Q: The target is the flagellar protein FliT: MTMSGQEVVTTYETMVGITERMLDAASANEWDRLAELEQECARHANRLKANEGGAPLGGQERLRKVNAIRRMLDTDRQIRDLTTPWMAHLSSLMKSTSTERRVVRAYGV

The starting binder is a nanobody: QVQLVESGGGLVQAEGSLRLSCLVSGDYFSIYALGWYRQAPGKQREFVARIINDRTINYADSVRGRFTISKDNSKKTLYLQMGSLQPEDTAVYYCRLGFIFGYWGQGTQVTVSS

In silico complex, binder last:
Amino acid sequence: MTMSGQEVVTTYETMVGITERMLDAASANEWDRLAELEQECARHANRLKANEGGAPLGGQERLRKVNAIRRMLDTDRQIRDLTTPWMAHLSSLMKSTSTERRVVRAYGV
Amino acid sequence: QVQLVESGGGLVQAEGSLRLSCLVSGDYFSIYALGWYRQAPGKQREFVARIINDRTINYADSVRGRFTISKDNSKKTLYLQMGSLQPEDTAVYYCRLGFIFGYWGQGTQVTVSS
């Protein structure tokens, strides 16, 4: 399947929306919904991998693609942060001088 | 750098069992969501199982009750225990770390004969 430049950009922007819904699901502890959304996102990614190389992008289309990728990278980082074990989150908070001392005394860590 | 190395695949008779392993390099094992996906010939890659935050486990409906995902943090190894295998479980099985821009292993072939 061959994609036009507009179809490529639109697909990236669709994936941004899906990934933002993935962050919402992760934030709400809706892990089954997260899994469904990830599979939907993966279907779009597979389409791009199979078809993206055939269409040159204009300057505006390239900017939209780059912006979509940047947004998805930021969203991925936020989801990863939400799925980090609580002890790693606690360790990050404990690096703050006052917070770290209070938590350490409370939890014996 | 993160590397994912699957092993344990092979040929098995229907109703048989296999245990897949995925060795995860680096210090990211306990931080990321870890999962298994599979791709049968001519089909799209599909979700099989995932473990998140060492607590939350999800299964695809097609494998619920037959497959068990687990991990050993000390060995940095993710497992998939597959029981009651059927020919439709034949696929390349992939280990995955992360969600959107995560990492994939190279895959291990599971073939279930009738």

How does it sit, numbering each chain sequentially?

A: Every structure and binding change here is computed, not measured. The binder's CDR3 loop lays F99, I100 and F101 against the target's helices. Binder R50 and R96 form salt bridges with target E38, while CDR2 meets target W31 and CDR1 meets target R80.

Q: The first step swaps binder I to T at position 52, N to R at 53 and F to W at 99. Is binding up, down or flat?

A: Beforehand, I52 touches target W31 and T83, N53 grazes target T83 to P85, and F99 rests on target L34, I79 and T83. Predicted binding is down. No reliable pose emerges, and the swaps cannot be separated.

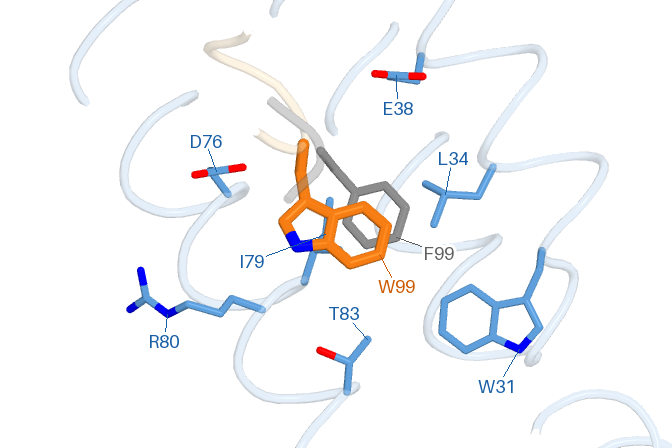
F to W at 99 near target L34, I79 and T83, with the old side chain gray, the new orange and target residues blue. Throughout, dashed lines are the polar contacts of just the one model drawn; the description keeps to bonds found in a majority of the models.

Q: Binder I100 nestles among target T19, M22, T75 and D76. How does binding shift, if at all, with I to A at position 100?

A: It shifts downward in the prediction. The pose is uncertain, but alanine probably leaves this partly hydrophobic site underfilled.

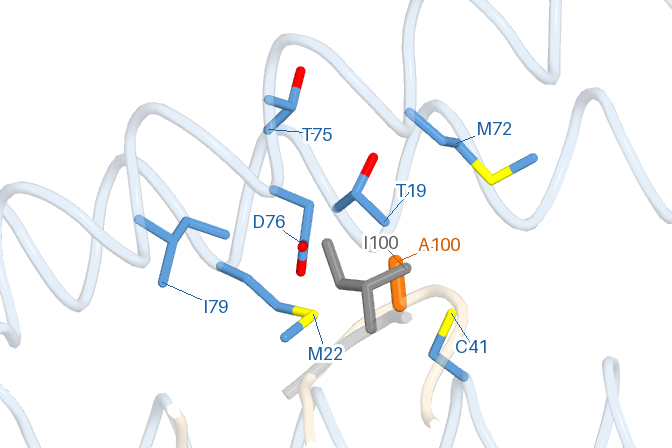
I to A at 100 near target T19, M22, T75 and D76.

Q: My colleague thinks F to I at position 99 with F to L at 101 weakens binding. True?

A: F99 covers target L34, I79 and T83, and F101 covers target M72, L73 and D76. Yes, predicted binding is weaker. There is no dependable pose, though smaller side chains may cover these patches less fully.

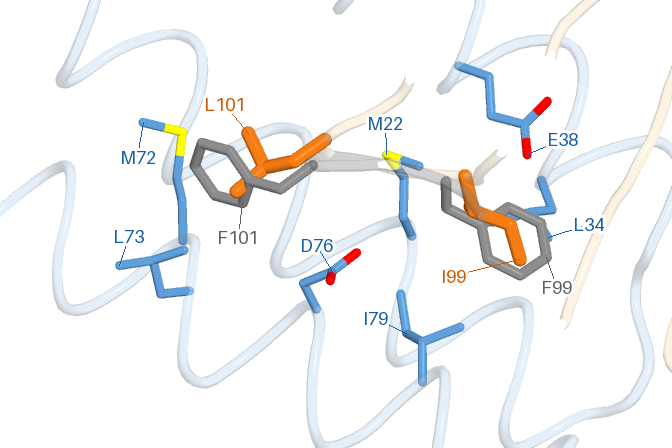
F to I at 99 and F to L at 101 near target L34, M72, L73 and I79.

Q: In CDR1, I31 just brushes target T83. Up, down or flat after I to T at position 31?

A: Flat, as modelled, perhaps because there is little contact to lose. The new contacts are unresolved, and the start remains the best design so far.

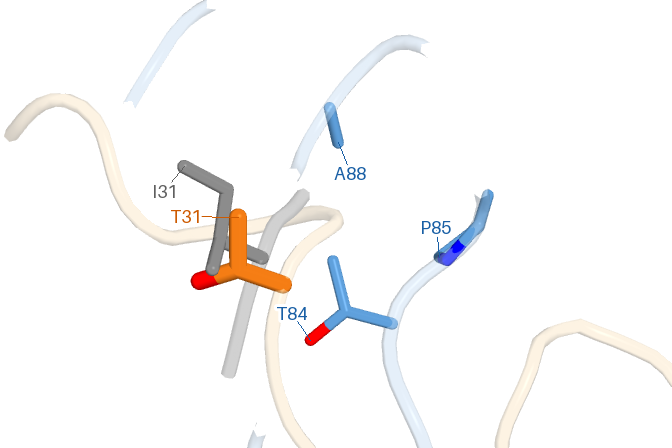
I to T at 31 near target T84, P85 and A88.

Q: How does binding shift with N to P at position 53, F to Y at 99 and G to P at 102?

A: N53 skims target T83 to P85, F99 meets target L34, I79 and T83, and G102 has no lasting contact. Predicted binding shifts sharply upward, and all three swaps carry forward. Y99 keeps those contacts and adds a hydrogen bond to target T83. The pose moves, bringing binder R55 onto target W31. Neither proline holds the target steadily, but they may stiffen their loops. No single swap can take the credit.

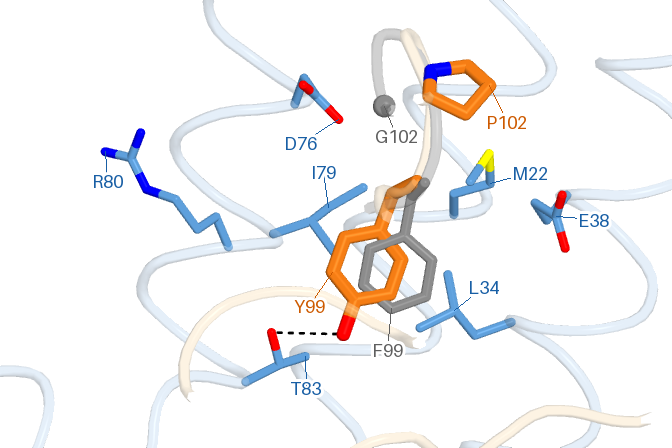
F to Y at 99 and G to P at 102, with target L34, I79 and T83.

Q: Binder S30 barely reaches target P85 and A88. Does S to R at position 30 bind more poorly, as my colleague suspects?

A: No, predicted binding is comparable, and the swap is set aside. Arginine only grazes target P85, probably too lightly to matter.

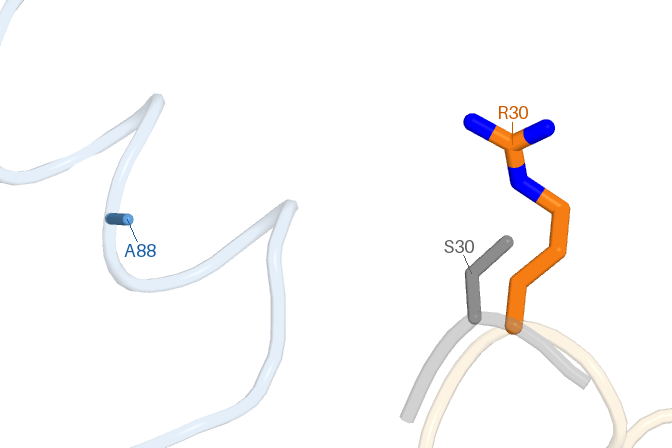
S to R at 30 near target A88.

Q: Up, down or flat with Y to R at position 99 and I to F at 100?

A: Y99 lies on target L34, I79 and T83, and I100 on target T19, M22, T75 and D76. Predicted binding is far down, with no trustworthy pose. Charge on a greasy patch, crowding at 100, or both could be responsible.

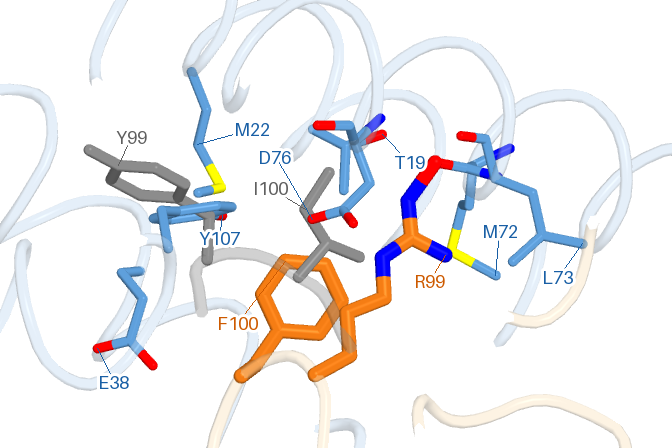
Y to R at 99 and I to F at 100 near target T19, M22, E38 and D76.

Q: Binder F101 presses against target M72, L73 and D76. How does binding shift with F to Y at position 101?

A: Steeply downward, by the prediction. The pose is unsettled, but the only addition is a hydroxyl, which may lack room or be costly to bury here.

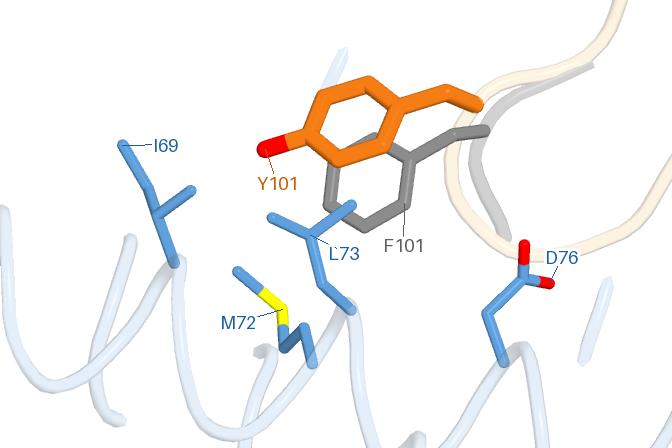
F to Y at 101, laid onto the earlier design's pose, near target I69, M72, L73 and D76.

Q: My colleague expects poorer binding from S to R at position 30 together with I to T at 31. Is that so?

A: S30 skims target P85 and A88, while I31 now rests on target R80 and T84. No, predicted binding is stronger, and both swaps stay. R30 has no steady contact, but T31 keeps the packing and adds a backbone hydrogen bond to target T83. Binder Y28 gains target R80 and binder Y32 bonds to target D76, though binder T56 loses its bond to target D32. CDR1 may be seating better. Each swap was neutral alone, although threonine was tried before the pose moved.

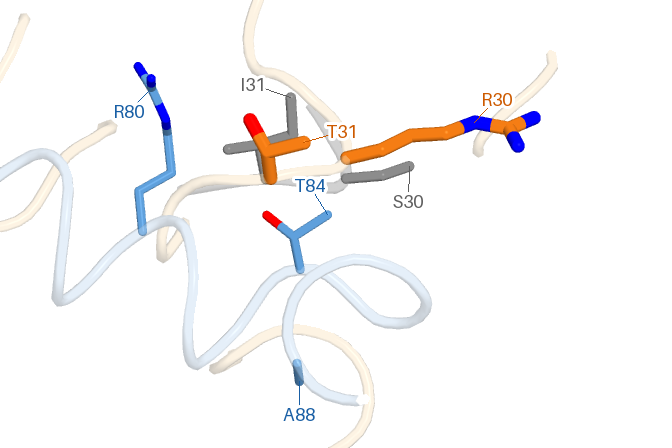
S to R at 30 and I to T at 31 near target R80, T84 and A88.

Q: In CDR2, D54 leans on target P85. Up, down or flat after D to L at position 54?

A: Up in the prediction, making this the best design so far. Leucine contacts target T83 and P85, and binder P53 reaches T83 too. A nonpolar side chain plausibly suits the target's proline ring, outweighing losses such as binder R50's salt bridge to target E38.

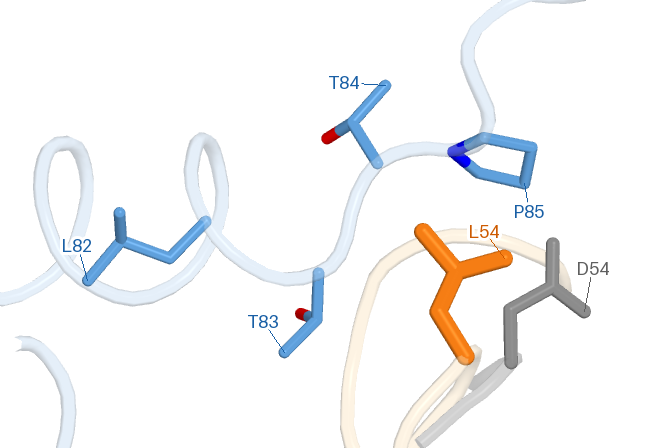
D to L at 54 near target T83, T84 and P85.

Q: How does binding shift with R to Y at position 30 and Y to W at 99?

A: R30 brushes target T83 and P85, while Y99 touches target I79 and R80 and bonds to T83. Predicted binding shifts far downward. Y30 grazes target P85, and W99 keeps the hydrogen bond while spreading onto target M22, L34 and E38. Binder T31 and Y32 lose some packing, so the larger ring may unseat CDR1, but the contacts give no clear explanation.

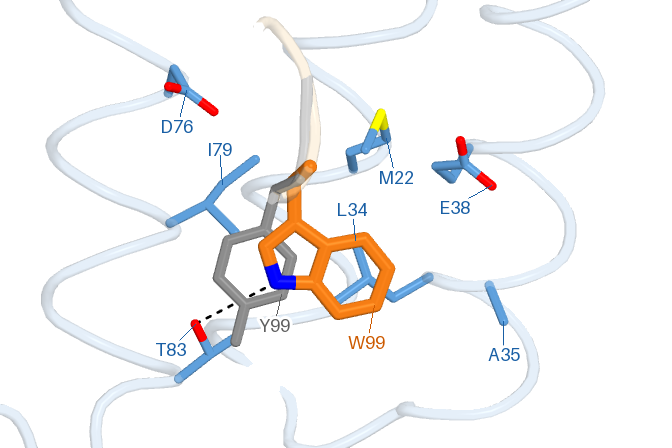
Y to W at 99 near target M22, L34, E38 and T83.

Q: Take L to D at position 54, Y to F at 99 and I to F at 100. Weaker, as my colleague thinks?

A: L54 covers target T83 and P85, Y99 bonds to target T83, and I100 fills the site around target M22 and T75. Yes, predicted binding is much weaker. Without a reliable pose, lost packing, a missing hydroxyl and crowding are only possible causes.

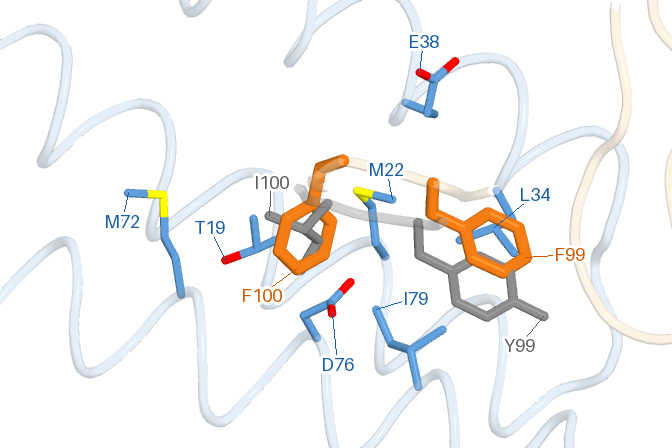
Y to F at 99 and I to F at 100 near target M22, L34, D76 and I79.

Q: Up, down or flat with R to Y at position 30, P to N at 53 and Y to F at 99?

A: All three old residues reach target T83, R30 only faintly. Computed binding is far down. Y30 meets target A88 and N53 still touches T83, but F99 lies on target M22, L34 and I79 with no hydrogen bond. Binder T31 also loses its bond to target T83, suggesting that these bonds help anchor the loops.

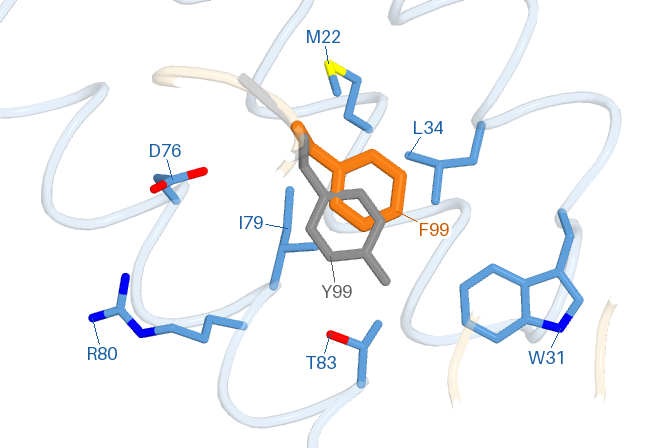
Y to F at 99 near target M22, L34, I79 and T83.

Q: How does binding shift with T to G at position 31, L to D at 54 and Y to F at 99?

A: T31 rests on target R80 and T84, L54 on target P85, and Y99 on target I79 and R80, with each also engaging target T83. Modelled binding shifts far downward. G31 keeps only its backbone bond, D54 scarcely reaches target P85, and F99 packs without bonding. Binder Y32 also lets go of target D76. These losses probably add up.

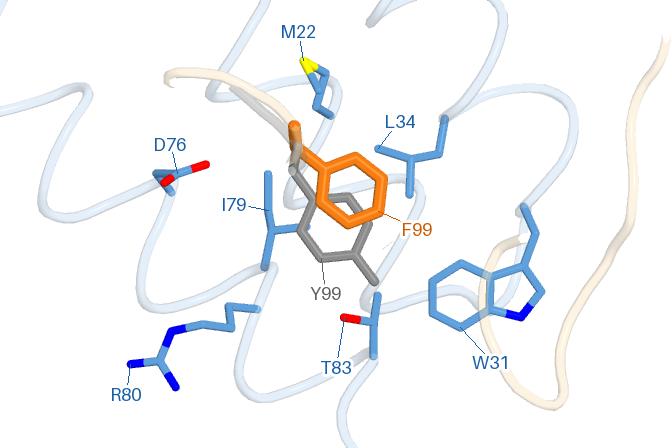
Y to F at 99 near target L34, I79, R80 and T83.

Q: Binder R55 lies on target W31 and bonds to target N29 and the L82 backbone. Is my colleague justified in expecting poorer binding from R to G at position 55?

A: No, predicted binding is comparable, and arginine stays. Glycine loses those contacts, but binder Y28 gains backbone bonds with target S98 and T99, which may compensate.

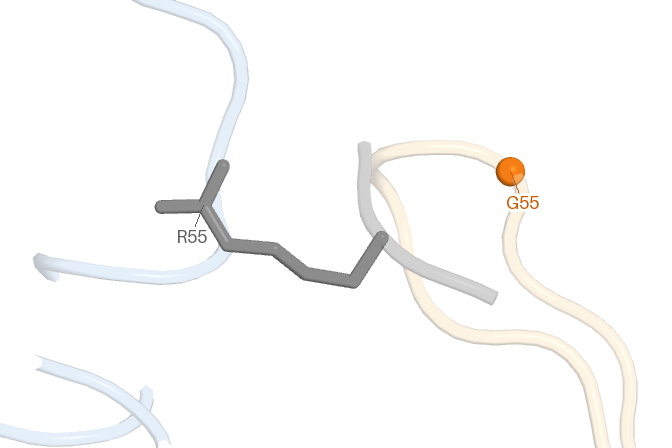
R to G at 55, with the old binder laid onto the new pose and no target residue close enough to draw.

Q: Binder L54 spans target T83 and P85. Up, down or flat after L to I at position 54?

A: Down, as predicted, so leucine stays. Isoleucine touches target T83 but misses P85, probably because it branches closer to the backbone.

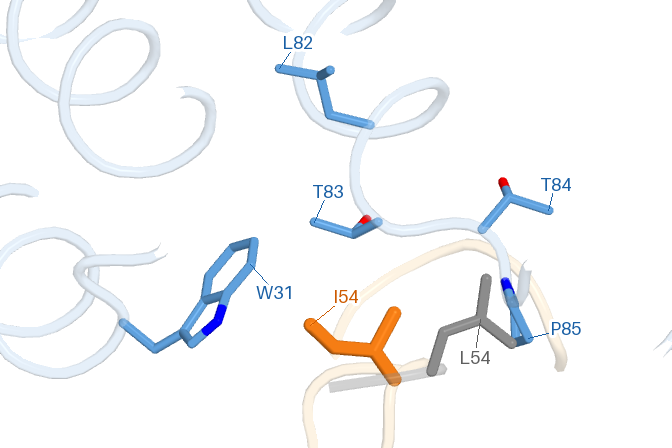
L to I at 54 near target T83, T84 and P85.

Q: Which design is best overall?

A: It carries R30, T31, P53, L54, Y99 and P102, has a confidently modelled interface, and is predicted to bind far better than the start: QVQLVESGGGLVQAEGSLRLSCLVSGDYFRTYALGWYRQAPGKQREFVARIIPLRTINYADSVRGRFTISKDNSKKTLYLQMGSLQPEDTAVYYCRLGYIFPYWGQGTQVTVSS

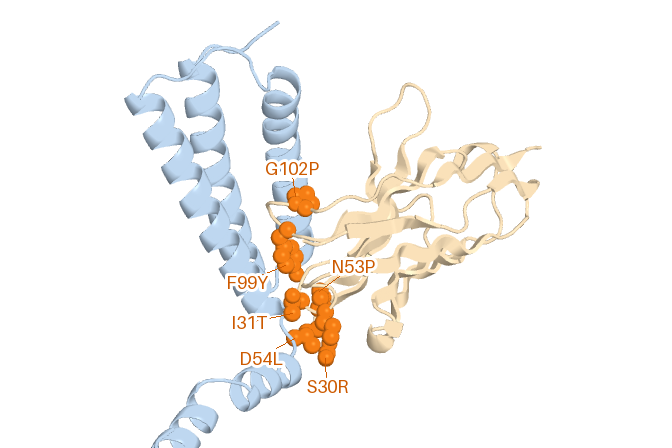
The final complex, with the target pale blue, the binder pale orange and side chains that differ from the start as orange spheres.

Q: What does this target want from a binder?

A: The predictions favor a closely fitted CDR3: tyrosine at 99 to pack and bond to target T83, isoleucine at 100 against target M22 and T75, and phenylalanine at 101 on target M72 and L73. Around it, they favor leucine at 54 against target P85, and threonine at 31, paired with arginine at 30, beside target R80 and T84. Binder Y32 and R96 supply polar contacts to target D76 and E38, while binder R55 appears dispensable.

They disfavor alanine at 100, tyrosine at 101 and isoleucine at 54. Every variant that replaces tyrosine at 99 or puts phenylalanine at 100 also fares much worse, though always alongside other swaps.